The target was 6-hydroxymethyl-7,8-dihydropterin pyrophosphokinase from Methanosarcinaceae: MNFTEWESYYTEILNKFGFPKEKDEKTALWLSNEFKKVCSLENRNDKIFSILEEKISRRPVVVCGNAPSLEKEYIAFLKEKSRGNEIYIAADGAATVLLQNNRIPDIIVTDLDGKHPNDAIKEIEAVDKGALLLVHAHGDNLDKLEKYLPAFSDKINQNTIIPTCQCRPPDYLLNFGGFTDGDRCVFLADAFNAASVVLIGFDFKDPSVLPLKKKKLECAEKLIQLIREKEQNPEKIRFYSEL

The starting design was a 66-residue minibinder: MLPPAPDPYDPEANERYRAALRAYVESGRRLSPEERRAVKRFAARLFGVDLDGQREVRELLRQQDR

Backbone model:
Amino acid sequence: MNFTEWESYYTEILNKFGFPKEKDEKTALWLSNEFKKVCSLENRNDKIFSILEEKISRRPVVVCGNAPSLEKEYIAFLKEKSRGNEIYIAADGAATVLLQNNRIPDIIVTDLDGKHPNDAIKEIEAVDKGALLLVHAHGDNLDKLEKYLPAFSDKINQNTIIPTCQCRPPDYLLNFGGFTDGDRCVFLADAFNAASVVLIGFDFKDPSVLPLKKKKLECAEKLIQLIREKEQNPEKIRFYSEL
Amino acid sequence: MLPPAPDPYDPEANERYRAALRAYVESGRRLSPEERRAVKRFAARLFGVDLDGQREVRELLRQQDR
């Protein structure tokens, strides 16, 4: 999804949640300036495009959300559905579950604000094991980005840390669409023309979540359905329950 | 001679620029070193904004390397 198309959904999200656009822009600009200190825009973006295109294009992708069912569904997927050639894209928190099950995600999509201590450190350390790390900047995570910058700053020149935002991206930052870590994984896979996408560890109707999380899950479900409806092949993007 | 690279967030200006670049390359003309740097900077700014537009610009630049 290009930014012009995304912008209308972004505006709707800001209004629905009461998020000030200016906070998103401040965090995005801060992260842009940190990348500018250490790399060239032209050379970096060309290399990042090639890396993402090679990883995702024409590949079977498994998108991992952090619903409680994730580990069970992952184990079952490996036994019953996997062909051994899938690309794993893991949302924040889901990456920890995959690592505990001896799966290094190919791509981790995070705002470094996971609910468990050390999730962010484990995600950053997974880069040394071959993961790509998409680091999201938004109005509520500047403190986390500042905290974890020392842990990932020396990796910026390796083209393995890919900064994103949900607002209009300043130089160095990217925006493929999406709001939550989970739906952003789907937007990423769609933007780079995955052959298929299977979603595991998603539960939009989890009754145990707090009201704000429930509202975010409803938004994520709508955004994922938007992508599914735009596909001419309705079987291209499927939840685990639909397999 | 190519026009100056536009703001990639203006979809009409973006499309006009890509059309001009396409015609320039298809006519058999070669980009100058200065023009090539400007096109590369534009492609870098398209990335994450208009990914299909960026794919087109990358392909046109690649054709110039033959």

The site centered on a nonpolar patch formed by the target's Phe49, Leu174, Phe176, Ala191 and Phe192. Glu42, Asp46, Ser50, Glu53 and Asp171 offered polar partners around it, and Phe3, Arg168 and Pro169 formed an adjoining surface. The binder approached with its second and third helices and an N-terminal loop.

All structures and binding effects described here were computed, and none was measured. Each variant was built on, and compared with, the best design up to that point, called the template.

## Variant 1: R58F

R58F, in the binder's third helix, was predicted to bind worse. Arg58 had lain against the target's Phe49 while forming a salt bridge with Asp46 and a hydrogen bond with Ser50. Phenylalanine touched Asp46 and Phe49 but could make neither polar bond, which probably explained the loss.

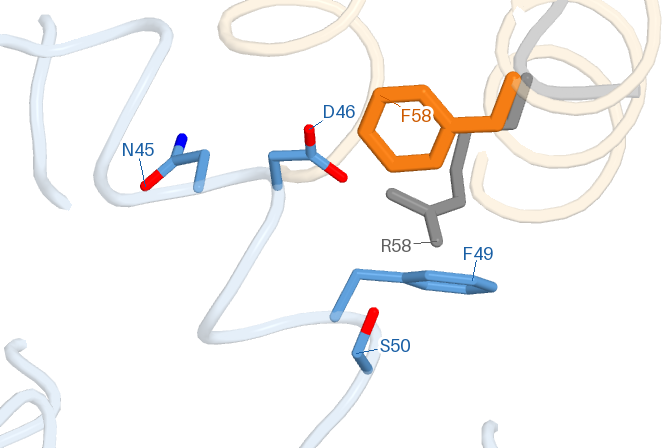
R58F beside the target's Asp46, Phe49 and Ser50, with the old side chain gray, the new one orange and target residues blue. Throughout, dashed lines are the polar contacts of just the one model drawn; only those that persist from model to model count as bonds in the text.

## Variant 2: R55V

The swap R55V, a turn earlier in that helix, ranked far worse. Arg55 had contacted the target's Phe49, paired with Glu53 and donated a hydrogen bond to the backbone of Ala191. Valine lacks the reach and polar groups for this arrangement, although the variant could not be placed reliably enough to show its contacts.

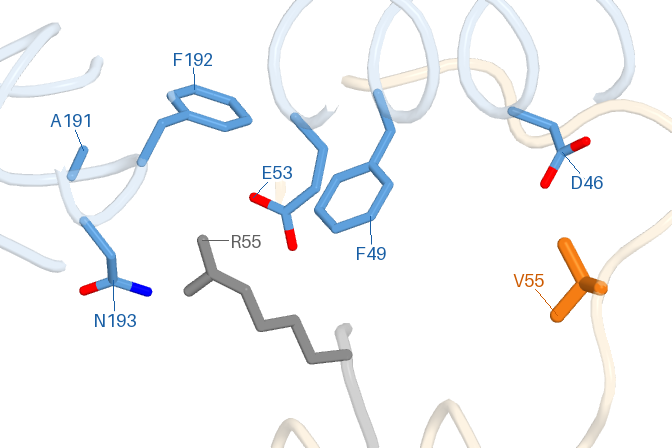
R55V laid onto the template's pose, near the target's Phe49, Glu53 and Ala191.

## Variant 3: R58K

With R58K, predicted binding worsened. Lysine preserved the contact with the target's Phe49 and the salt bridge to Asp46, but lost the hydrogen bond to Ser50. Positive charge alone seemed insufficient, perhaps because arginine's broad guanidinium group serves neighboring partners more easily.

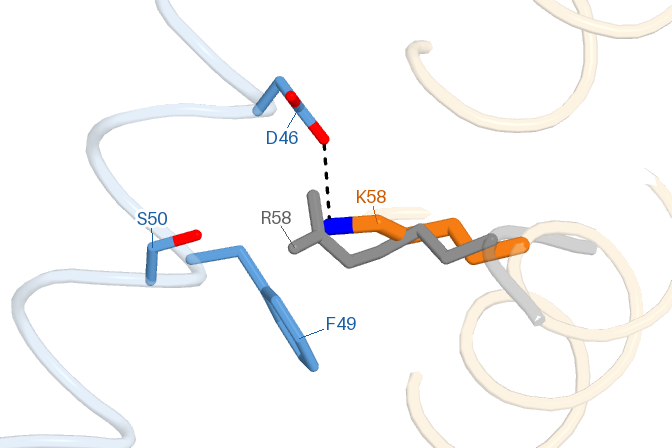
R58K with the target's Asp46, Phe49 and Ser50.

## Variant 4: Y9L and R58K

Combining Y9L with R58K gave a variant that ranked worse. Tyr9, in the binder's N-terminal loop, had rested against the target's Phe3, Arg168 and Pro169 and hydrogen-bonded to the Pro169 backbone. Leucine has neither ring nor hydroxyl, but the new pose was too uncertain to interpret. Since R58K was unfavorable alone, the cost of Y9L remained unclear.

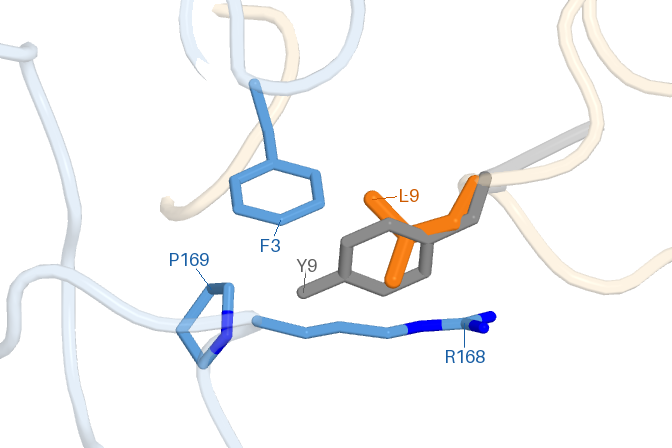
Y9L near the target's Phe3, Arg168 and Pro169.

## Variant 5: Q54F

Q54F, in the third helix, was predicted to bind far better and became the template. Both glutamine and phenylalanine contacted the target's Phe49. The partner was therefore unchanged, but an aromatic ring probably covered this nonpolar surface better than an amide did.

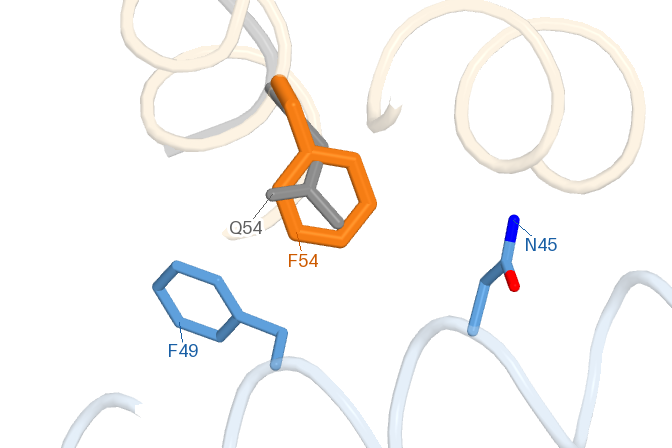
Q54F beside the target's Asn45 and Phe49.

## Variant 6: R41A and F47Y

Together, R41A and F47Y in the second helix ranked far worse. Ala41 only grazed the target's Glu42, which Arg41 had leaned against. Phe47 had nestled among the target's Asn45, Ile48, Phe49, Leu174, Phe176 and Phe192. Tyrosine lost Phe192 and gained a hydrogen bond to the target's Phe49 backbone. Burying a hydroxyl there may have cost more than the bond repaid, though this variant could not separate the swaps.

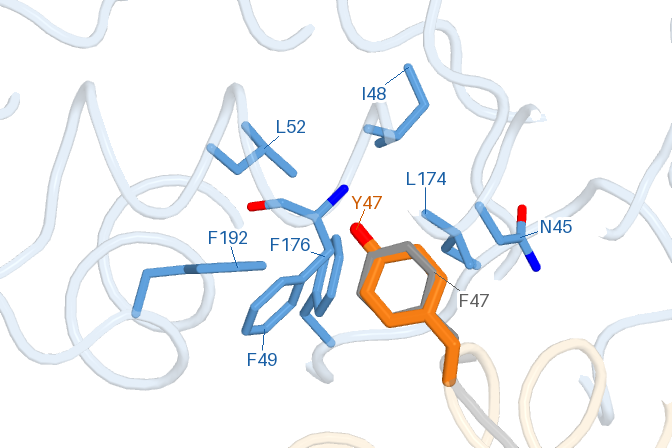
F47Y among the target's Asn45, Ile48, Phe49, Leu174, Phe176 and Phe192.

## Variant 7: V49F

V49F, at the end of the second helix, ranked better and was carried forward. The binder's new Phe49 retained valine's backbone hydrogen bond and contact with the target's Phe3, and also reached Pro169. The binder's Tyr9 gave up its packing against both, while its Arg45 no longer sat near the like-charged target Arg168. Broader nonpolar contact and reduced repulsion could each have helped.

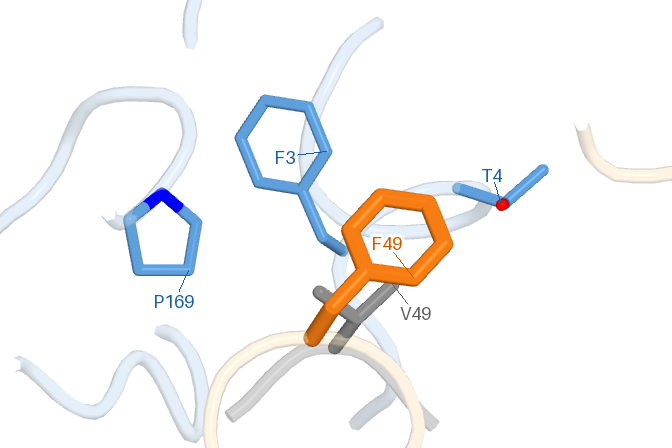
V49F with the target's Phe3, Thr4 and Pro169.

## Variant 8: D52H

D52H left the ranking essentially unchanged and was not kept. Asp52, in the binder's third helix, had only brushed the target's Asn2, and histidine found no lasting partner. The position appeared peripheral.

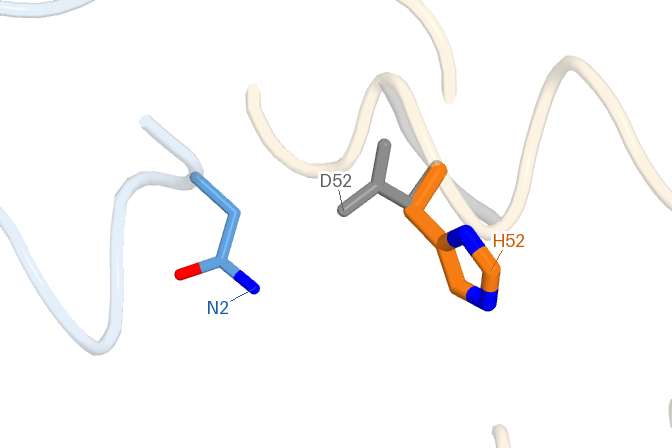
D52H near the target's Asn2.

## Variant 9: F47L and L51V

The pair F47L and L51V was predicted to bind better, giving a new template. Leu47 kept the target's Asn45, Phe49 and Leu174 but relinquished Ile48, Phe176 and Phe192. Val51 retained leucine's contacts with the target's Phe49, Phe176, Ala191 and Phe192, losing a backbone hydrogen bond to Asn2.

Elsewhere, the binder's Phe49 reached the target's Arg168, and Tyr9 regained Phe3 and moved its hydrogen bond from Pro169 to Glu7. Smaller side chains may have let the binder settle more comfortably, but neither swap could be credited individually.

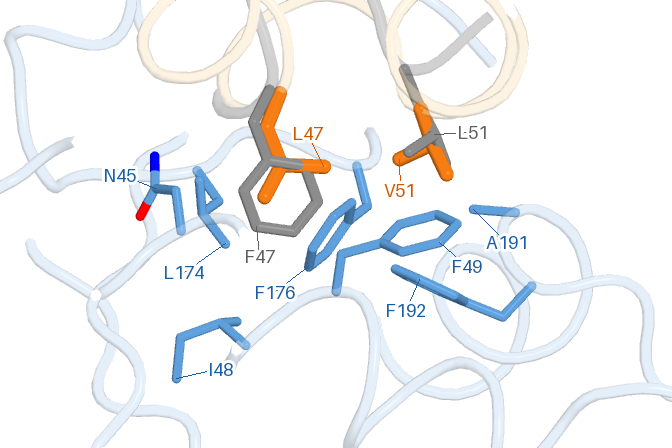
F47L and L51V against the target's Asn45, Phe49, Leu174, Phe176, Ala191 and Phe192.

## Variant 10: R41A

On its own, R41A ranked about level with the template, which was retained. Arg41 had by now formed a salt bridge with the target's Glu42, whereas alanine hardly reached it. That pairing evidently added little, suggesting that F47Y had caused the drop in variant 6, albeit on a different template.

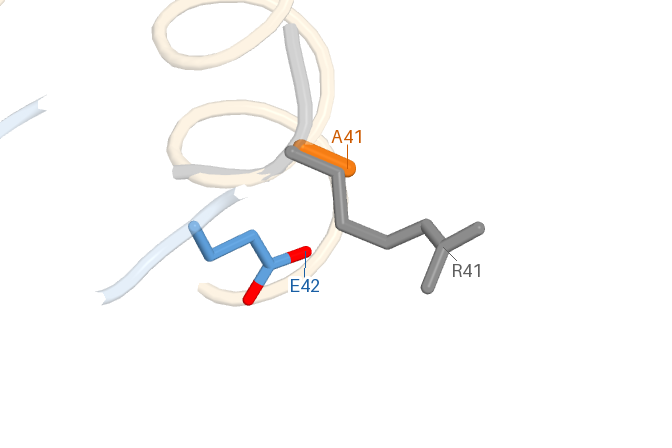
R41A opposite the target's Glu42.

## Variant 11: R58W

Predicted binding was worse with R58W. Tryptophan met the target's Phe49 but lost arginine's bonds to Asp46 and Ser50, and a larger ring apparently could not compensate. The binder's Tyr9 also traded Phe3 and Glu7 for its earlier hydrogen bond to Pro169, and the binder's Phe49 left Arg168.

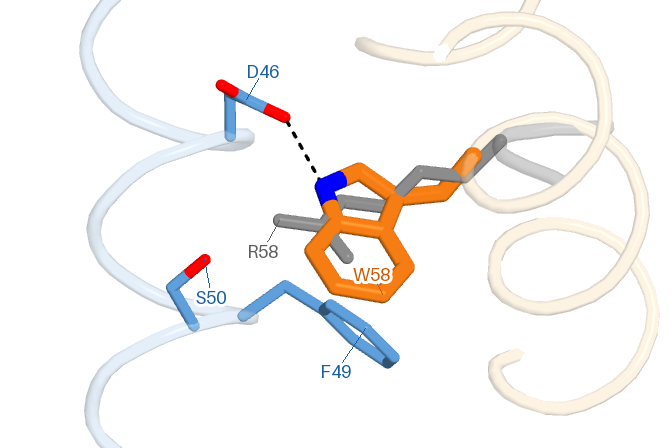
R58W with the target's Asp46, Phe49 and Ser50.

## Variant 12: R55M

R55M ranked far worse. Methionine maintained contact with the target's Phe49 but lost the bonds to Glu53 and Ala191. The binder's Arg58 picked up Glu53, while its Tyr9, Phe49 and Val51 each shed contact with the target. Since a long, flexible substitute did not suffice, arginine's polar tip seemed to be what mattered.

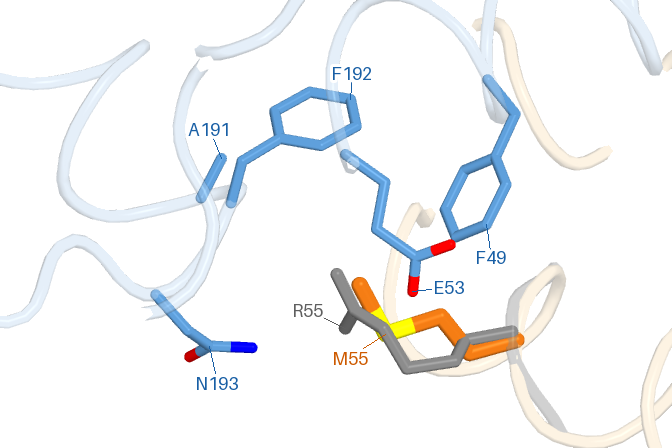
R55M near the target's Phe49, Glu53 and Ala191.

## Variant 13: R45K and D50Y

The variant carrying R45K and D50Y was predicted to bind worse. Lys45, in the second helix, preserved the salt bridge to the target's Asp171, and Tyr50, in the following loop, touched Asn2 as aspartate had. These local contacts did not explain the decline. Farther away, the binder's Tyr9 switched from Glu7 to Pro169, and its Phe49 lost Arg168.

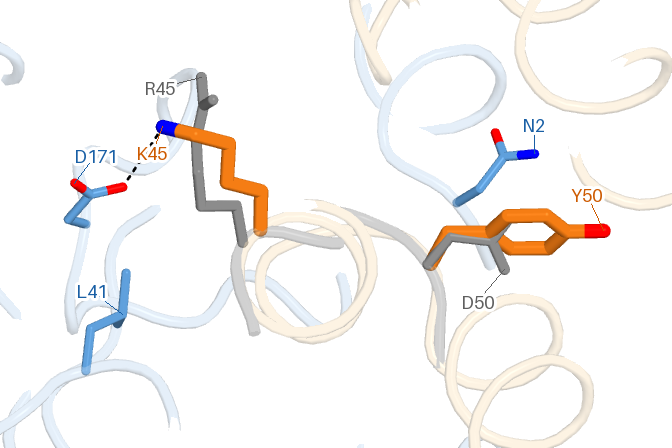
R45K and D50Y with the target's Asn2, Leu41 and Asp171.

## Variant 14: R41K and A44E

A worse ranking followed R41K and A44E, both in the second helix. Lys41 made no persistent target contact. Glu44 kept alanine's backbone hydrogen bond to the target's Asn45 and added a bond to the Asn43 backbone, but lost Leu41 and placed an acid beside Glu42. The binder's Tyr9 and Phe49 shifted contacts too. Because Arg41 had been dispensable, A44E was the likelier cause, though it was not tested alone.

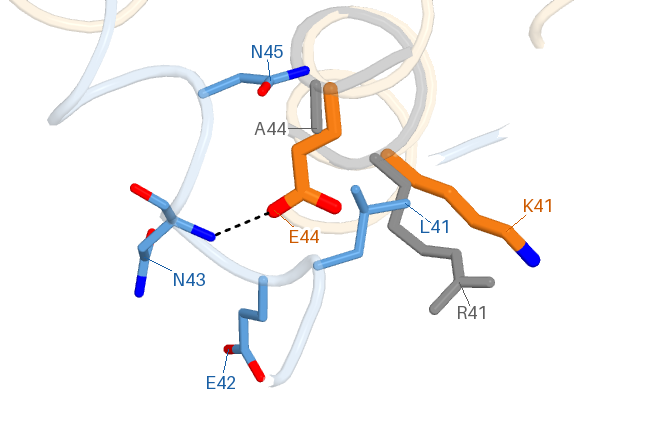
A44E and R41K beside the target's Leu41, Glu42, Asn43 and Asn45.

## Variant 15: L47V

L47V ranked worse. Valine touched the same target residues as leucine, namely Asn45, Phe49 and Leu174, so the contacts gave no clear reason. Its shorter, β-branched side chain may have filled the space less well or suited the helix less.

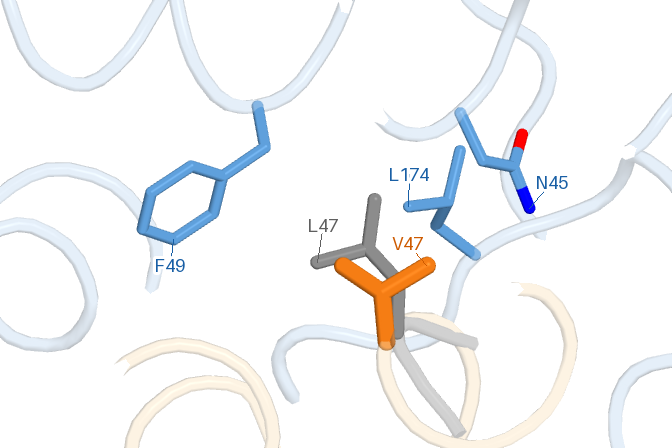
L47V against the target's Asn45, Phe49 and Leu174.

## Variant 16: Y9F and R55W

With Y9F and R55W, the binder was predicted to bind far worse. Phe9 stayed against the target's Phe3 and Arg168 but lost the hydrogen bond to Glu7. Trp55 touched the target's Phe49 and Glu53 without arginine's salt bridge or its bond to Ala191. The binder shifted position, and its Arg58 paired with Glu53. Earlier swaps at position 55 suggested that losing arginine could explain much of the decline.

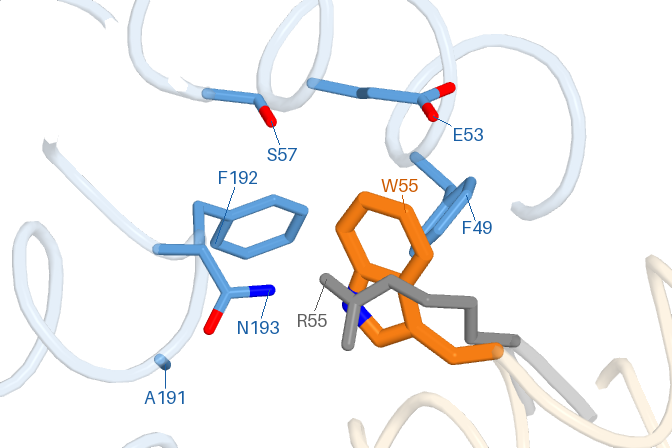
R55W near the target's Phe49, Glu53 and Ala191.

## Variant 17: Y9E and R58Y

Y9E combined with R58Y ranked worse. Glu9 exchanged tyrosine's contacts for a salt bridge with the target's Arg168. Tyr58 kept the target's Phe49 and the Ser50 hydrogen bond but lost the Asp46 salt bridge, and the binder's Val51 parted from the target's Phe49. Either swap could have contributed, although the result fitted a need for both polar bonds at position 58.

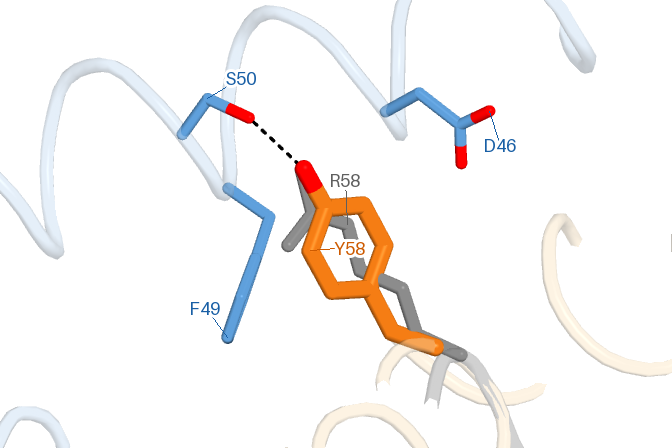
R58Y with the target's Asp46, Phe49 and Ser50.

## What the target favored

The best design was variant 9, which carried F47L, V49F, L51V and Q54F: MLPPAPDPYDPEANERYRAALRAYVESGRRLSPEERRAVKRFAARLLGFDVDGFREVRELLRQQDR

It ranked far better than the starting design, and its interface was predicted with confidence.

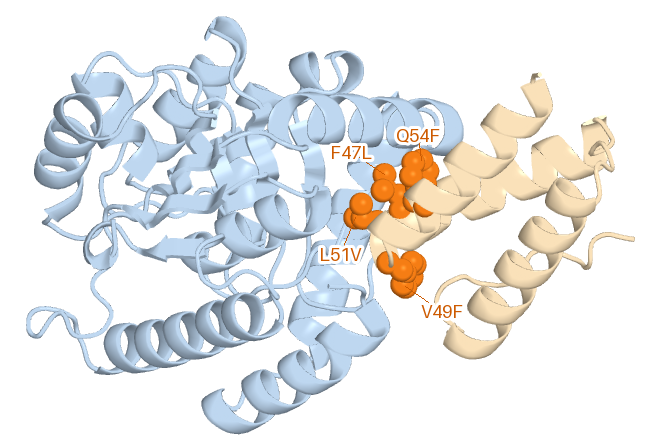
The final complex, with the target pale blue, the binder pale orange and side chains that differ from the start as orange spheres.

The predictions favored nonpolar cover over the patch around the target's Phe49, with phenylalanine at binder position 54 and the combination of Leu47 and Val51. Another phenylalanine, at binder position 49, suited the target's Phe3, Arg168 and Pro169. At the polar rim they favored arginine at 55, bonding to Glu53 and the Ala191 backbone, and at 58, bonding to Asp46 and Ser50. Tyr9, Ala44 and Arg45 were reasonable to keep, though never swapped alone, while positions 41 and 52 tolerated their single swaps.

The predictions argued most strongly against replacing Arg55. They also disfavored lysine or aromatic rings at 58, valine at 47 and, less certainly, tyrosine at 47 or an acid at 44.